Q: The target is a bacterial DUF2249 domain-containing protein, with this sequence: MEKSFIEMSSDKKYKELFIDVSDYEQPEPFEKVIQLLFKMNRGEYIRMHHRKKPLPLIQFIQENGFDCIVHQGSEIPWEIIIWHKTDLEVEQYCLTQFPA

The starting binder is: NNKVKPGDWEQLKDWLETVELLYKRMMKKIKELKEKYGGKSPKALKKINEAEKKIKKFYKRMMEVYEEKKEELKEKENQ

This is the structural model for those sequences.
Amino acid sequence: MEKSFIEMSSDKKYKELFIDVSDYEQPEPFEKVIQLLFKMNRGEYIRMHHRKKPLPLIQFIQENGFDCIVHQGSEIPWEIIIWHKTDLEVEQYCLTQFPA
Amino acid sequence: NNKVKPGDWEQLKDWLETVELLYKRMMKKIKELKEKYGGKSPKALKKINEAEKKIKKFYKRMMEVYEEKKEELKEKENQ
Repeated sequence: MEKSFIEMSSDKKYKELFIDVSDYEQPEPFEKVIQLLFKMNRGEYIRMHHRKKPLPLIQFIQENGFDCIVHQGSEIPWEIIIWHKTDLEVEQYCLTQFPA
Repeated sequence: NNKVKPGDWEQLKDWLETVELLYKRMMKKIKELKEKYGGKSPKALKKINEAEKKIKKFYKRMMEVYEEKKEELKEKENQ
């Protein structure tokens, strides 16, 4: 049996790229996420965990063609969901799966 | 009105430190790439220079935002 990814149309892929940067010292969290942003295709999104609210990274994301949702969990990790700003299908999916 | 919160200046310091460290690391990589490939290929040098321009533009923009946020905090303190 093929996985659900293969069962869907090849032009509709909602792949999660997970990264936890909570244990890194600055500037490694920023650098690692930037590298991942350059690799992210349409139909994908990043789910990032961070120990602090990453204000400079959020600014970069919003100014460089991406959009994001920022959640603070049960007072421990910050969770940031990031996708290509023009990827409206992934945006709708992310807003539904990770409501503010 | 909106007053400066205890952590606002600390967040601004974290902004500056993060951006400066990232810039320093990226420029070190640019220097290393120029030393390794810069004399071997005009095509490689061109790509390295383009990357360097993008890094400098990023730094300039992040420092502009830093200054804007700093001025906003100063204005809040004067209210």

A: All structures and outcomes here are computed rather than measured, with each effect coming from a comparison of predicted interfaces.

Q: How does K3L change the binder's predicted affinity for the target?

A: It probably lowers it, so the starting design remains the template, meaning the best design so far. Binder K3 sits in a loop near the N-terminus and has no steady contact with the target. With leucine there, the binder can't be placed reliably, and no lost contact explains why.

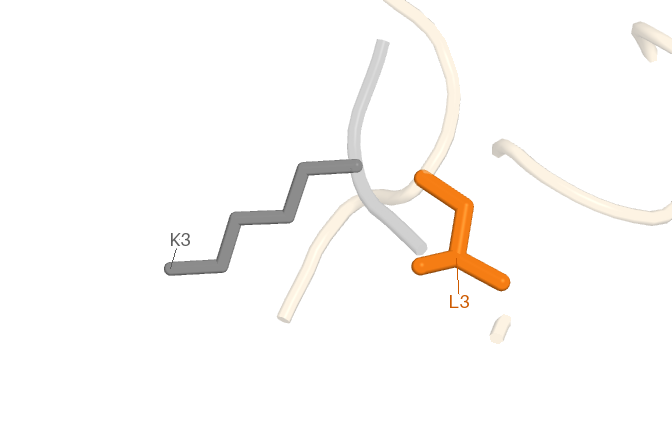
Close-up of K3L, with the old side chain gray and the new one orange; target residues, blue in these views, are too distant to appear here. Here and below, any dashes link polar atoms that lie close in one sampled model; the text follows the consensus of the predictions, so the two can differ.

Q: True or false: relative to the template, R25Y is predicted to favor binding.

A: False; it is predicted to disfavor it. R25, in the binder's first helix, rests against target P27 and E31 and forms salt bridges with E28 and E31. The variant's placement is uncertain, but tyrosine has no positive charge to offer those glutamates, which may account for the loss.

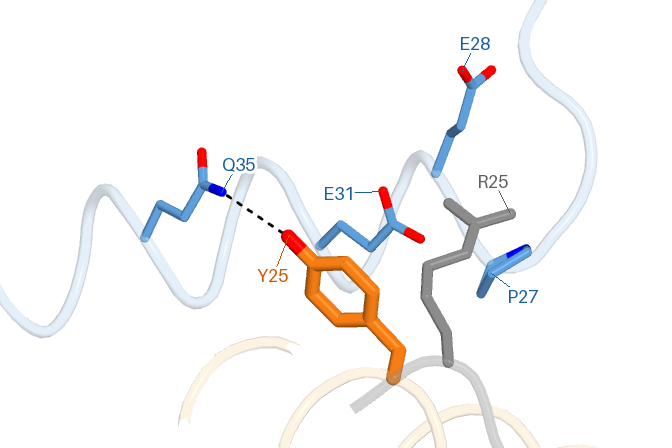
R25Y beside target P27, E28, E31 and Q35.

Q: Does L21V/L22V/R61M do anything to modelled binding?

A: Yes, it weakens it, and no dependable arrangement emerges. In the binder's first helix, L21 touches target Q26 and P27, while L22 meets P27, F30 and E31. R61, in the second helix, pairs with target E63. Valines reach less far than leucines and methionine can't form a salt bridge, so any of these substitutions could be responsible.

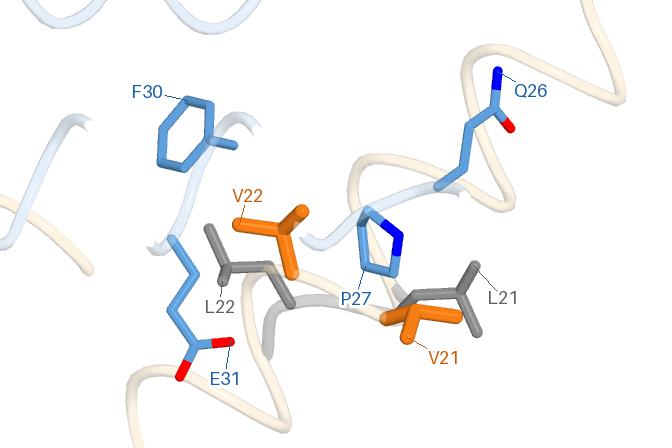
L21V and L22V near target Q26, P27, F30 and E31.

Q: Assume D14P/L22M/R25F is introduced. Is binding predicted to drop?

A: Yes, it is, and the complex becomes uncertain. The substitutions remove the charges that pair binder D14 with target K52 and binder R25 with target E28 and E31, and they reshape the side chain facing target F30. Proline also tends to disrupt a helix like the one holding D14. These effects can't be separated here.

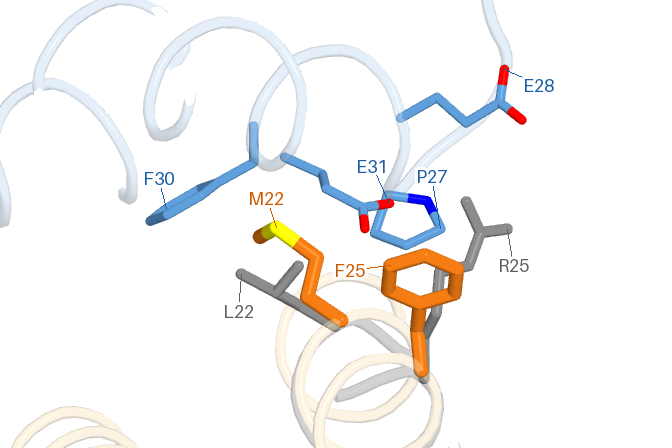
L22M and R25F, laid onto the template's pose, near target P27, E28, F30 and E31.

Q: What does L22H do to predicted affinity?

A: It probably lowers it. Binder L22 lies against the nonpolar rings of target P27 and F30, as well as E31. Histidine is flatter and more polar, so it may suit that patch less well, though the variant's position is too uncertain to tell.

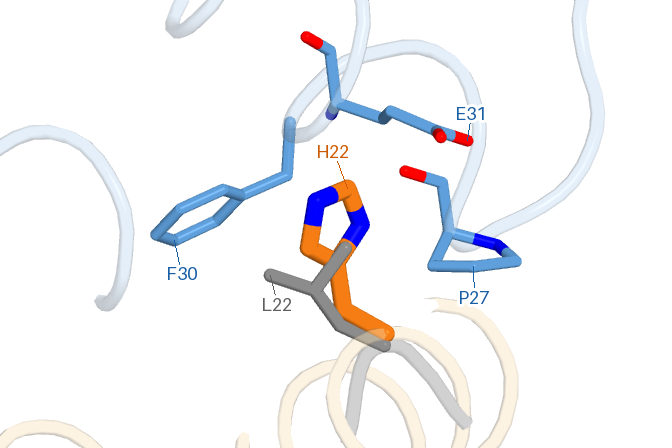
L22H, superimposed on the template's pose, beside target P27, F30 and E31.

Q: True or false: L22A is expected to favor binding.

A: False; it is expected to disfavor it, again without a settled pose. Alanine is nonpolar but probably too short to cover target P27 and F30 as leucine does. That suggests size matters here as well as hydrophobicity.

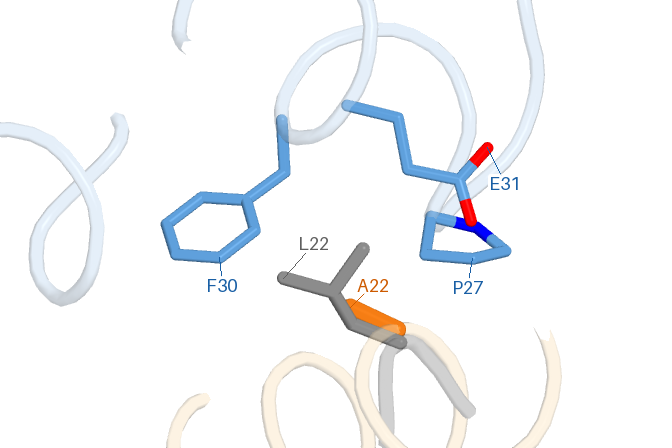
L22A facing target P27, F30 and E31.

Q: Does L22A/K54A/E75A have any effect on predicted binding?

A: Yes, it weakens it relative to the template and leaves the placement in doubt. Binder K54 and E75, both in the second helix, have no steady target contacts to lose. L22A already fares worse alone, so shortening that side chain is a sufficient explanation, and the other alanines don't rescue it.

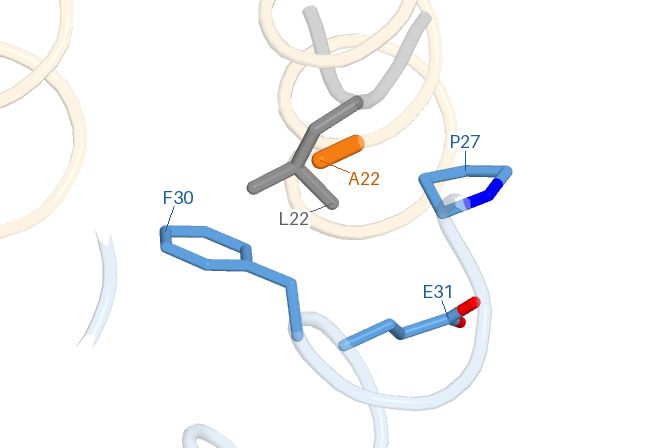
L22A in the triple variant, with target P27, F30 and E31.

Q: Suppose K29R is introduced. Is binding predicted to fall?

A: Yes, it is predicted to fall, with no clear docking position. Binder K29, in the first helix, has no lasting contact with the target, and arginine keeps its charge. The contacts don't explain this result.

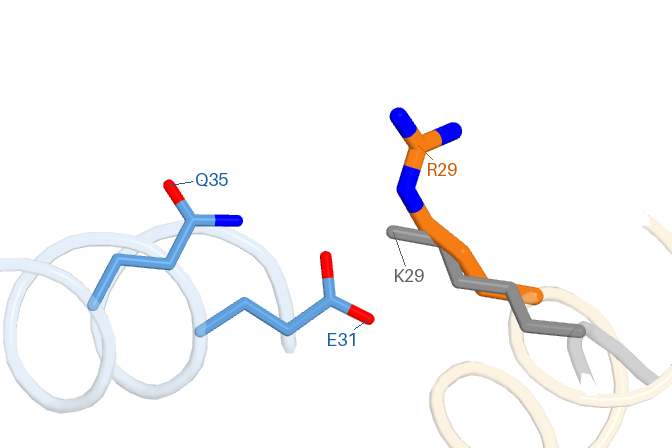
K29R near target E31 and Q35.

Q: How does L22R change the expected affinity?

A: It probably lowers it, and the binder's position is again unresolved. Arginine could in principle pair with target E31, but it brings a long, charged side chain to where leucine covers P27 and F30. Since valine, methionine, histidine and alanine also appear here in weaker designs, some with other substitutions, the patch seems to prefer leucine's particular size and nonpolar shape.

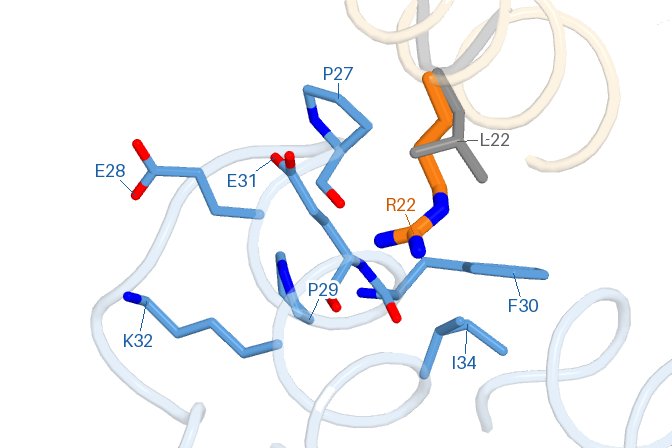
L22R, overlaid on the template's pose, among target residues including P27, F30 and E31.

Q: True or false: L21I/K29L/R61K is predicted to improve on the template's binding.

A: False; the prediction is weaker binding and an unreliable pose. Isoleucine moves the branch point of the side chain touching target Q26 and P27. Lysine keeps the charge facing target E63 but changes its reach and hydrogen-bonding geometry. Binder K29 has no steady contact to give up. No single substitution can be blamed.

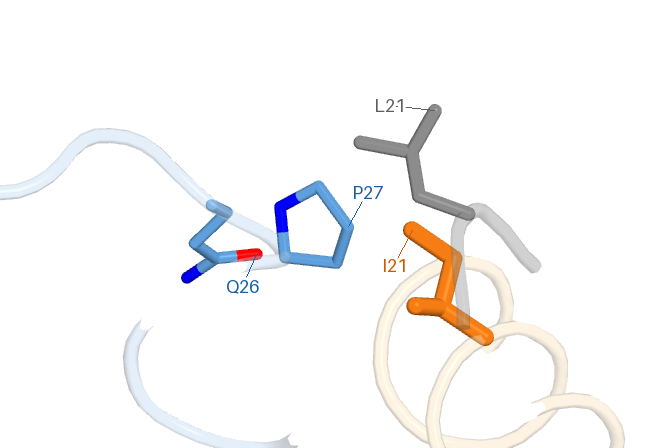
L21I next to target Q26 and P27.

Q: Does V65I make any difference to modelled binding?

A: Yes, it weakens it. V65, in the binder's second helix, sits against target Q59. Isoleucine's extra carbon might crowd that contact, but with no trustworthy structure for the variant, this is only a guess.

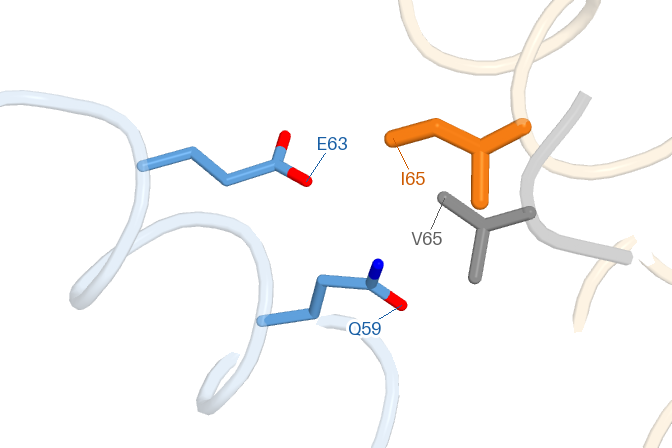
V65I beside target Q59 and E63.

Q: Assume W15F is introduced. Is binding predicted to drop?

A: No, it is predicted to rise sharply, and this variant becomes the template. W15, in the binder's first helix, touches target L55, P56 and Q59. Phenylalanine keeps L55 and P56 but gives up Q59, and binder Q11 also loses its steady contact with L55. Lost contacts hardly explain a gain, but the smaller ring may fit the nonpolar L55 and P56 surface more comfortably.

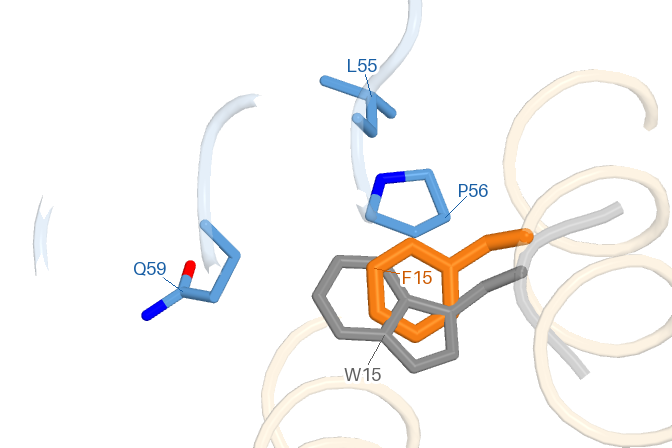
W15F with target L55, P56 and Q59.

Q: How does R25M/R61K/M62I change predicted affinity?

A: It probably lowers it greatly, and the pose is no longer dependable. In this template, binder R25 pairs with target E31, R61 pairs with target E63, and M62 lies against target Q59. The substitutions remove the first positive charge, reshape the second and replace flexible methionine with a branched side chain. Their shares are unknown, though every design so far that replaces either arginine fares worse.

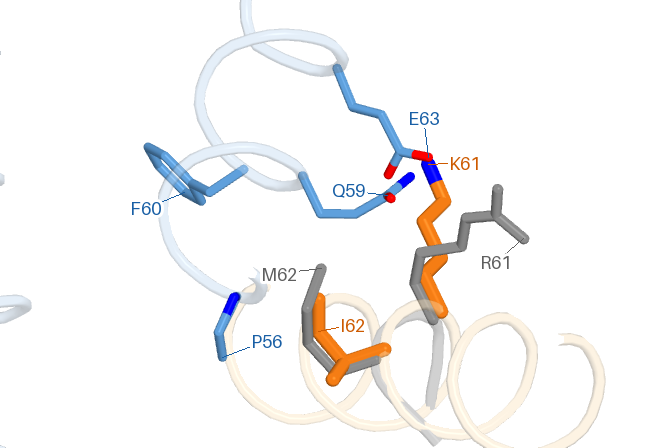
R61K and M62I, laid onto the template's pose, near target P56, Q59, F60 and E63.

Q: True or false: relative to the template, K5E is predicted to favor binding.

A: True, and K5E is carried forward. Position 5 lies in the binder's N-terminal loop, where neither lysine nor glutamate holds a steady target contact. Reversing the charge could alter the loop's behavior or longer-range electrostatics, but the contacts offer no explanation.

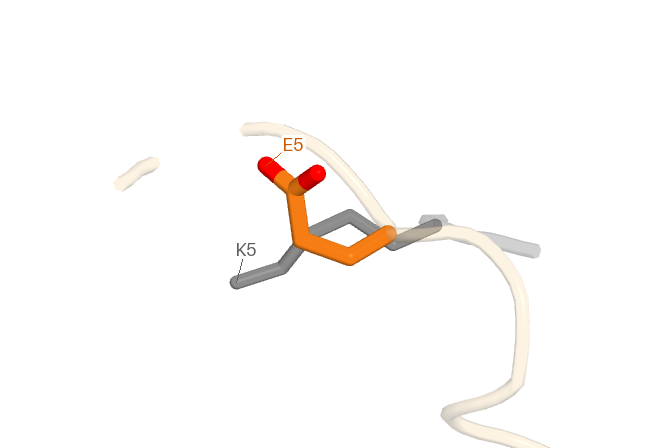
Close-up of K5E, with no target residue near enough to be drawn.

Q: Does K3L/Q11E/K69W do anything to predicted binding?

A: Yes, it strengthens it greatly, and all three substitutions join the template. Where binder K3 has no steady partner, L3 nestles against V70, Q72 and W78 on the target's strands. Binder Q11 only grazes target K53, L55 and W78, whereas E11 lies against K53 and forms a salt bridge with it. In the second helix, K69 just brushes target Q59, while the broad ring of W69 covers L55 and Q59.

The rest of the binder's loop engages too: V4 meets target I58, P6 meets L55, and E5 makes a backbone hydrogen bond to K53. The interface widens, but the credit can't be divided. Since K3L alone sets the starting design back, its value may depend on the other substitutions now present.

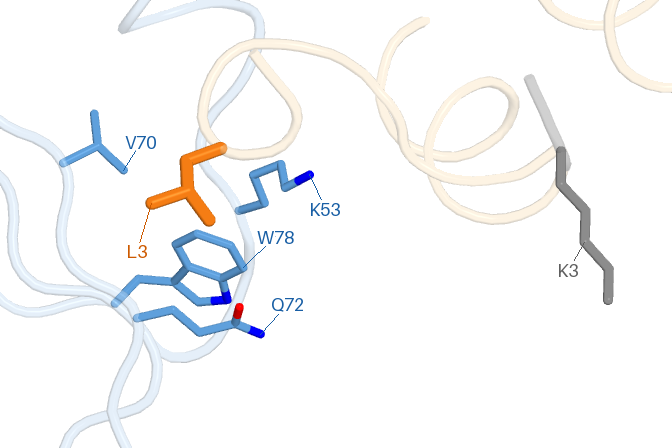
K3L, with the old binder laid onto the new pose, beside target K53, V70, Q72 and W78.

Q: Suppose P6R is introduced. Is binding predicted to decline?

A: Yes, it is predicted to drop steeply, so the template stands. Binder P6 rests on target L55, and proline's ring restricts the loop's backbone. The variant can't be placed with confidence. Arginine plausibly loosens the loop and trades a compact nonpolar contact for a positive charge near target K53.

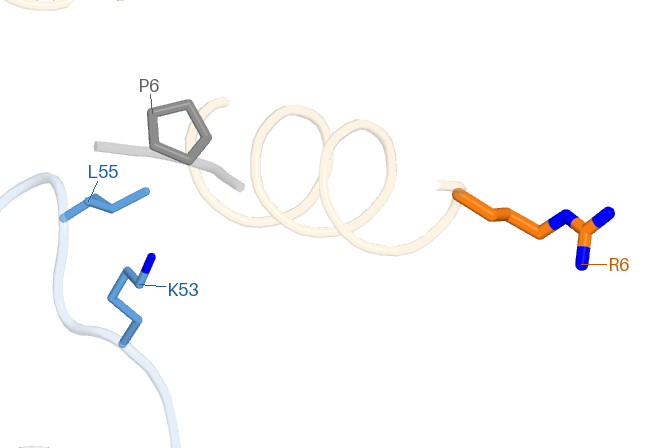
P6R, superimposed on the template's pose, near target K53 and L55.

Q: Which design is best overall?

A: The one carrying K3L/K5E/Q11E/W15F/K69W. It is predicted to bind far better than the start, and its modelled interface is confident.

Its sequence is: NNLVEPGDWEELKDFLETVELLYKRMMKKIKELKEKYGGKSPKALKKINEAEKKIKKFYKRMMEVYEEWKEELKEKENQ

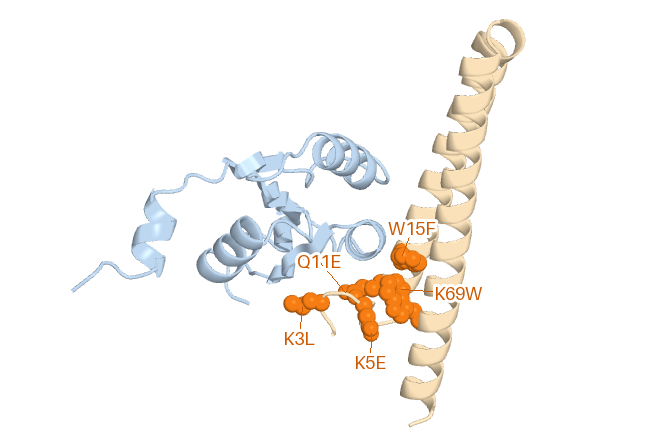
The final complex, with the target pale blue, the binder pale orange and the side chains that differ from the start as orange spheres.

Q: What does this target want from a binder?

A: The predictions favor a nonpolar center with matched charges around it. On the binder's first helix, that means phenylalanine rather than tryptophan at 15, against target L55 and P56, and leucine at 22, against P27 and F30. Binder T18, V19 and L21 add cover around those target prolines. On the second helix, F58 meets target F30 and F60, M62 and V65 meet Q59, and W69 spans L55 and Q59.

The favored design sets acidic binder residues E11 and D14 opposite target K53 and K52, and arginines R25 and R61 opposite target E31 and E63. Its N-terminal loop extends the interface, with nonpolar L3 on the target's strands, V4 on I58, P6 on L55, and backbone hydrogen bonds from N2 and E5 to K53. Glutamate is preferred over lysine at 5. Several of these residues are never varied alone, so their individual importance is inferred.

The predictions argue against a small, polar or charged side chain at binder position 22, removing the positive charge at 25, and putting arginine at 6. Even conservative substitutions such as V65I and K29R are disfavored in the starting design, so chemical similarity is no guarantee of keeping predicted binding.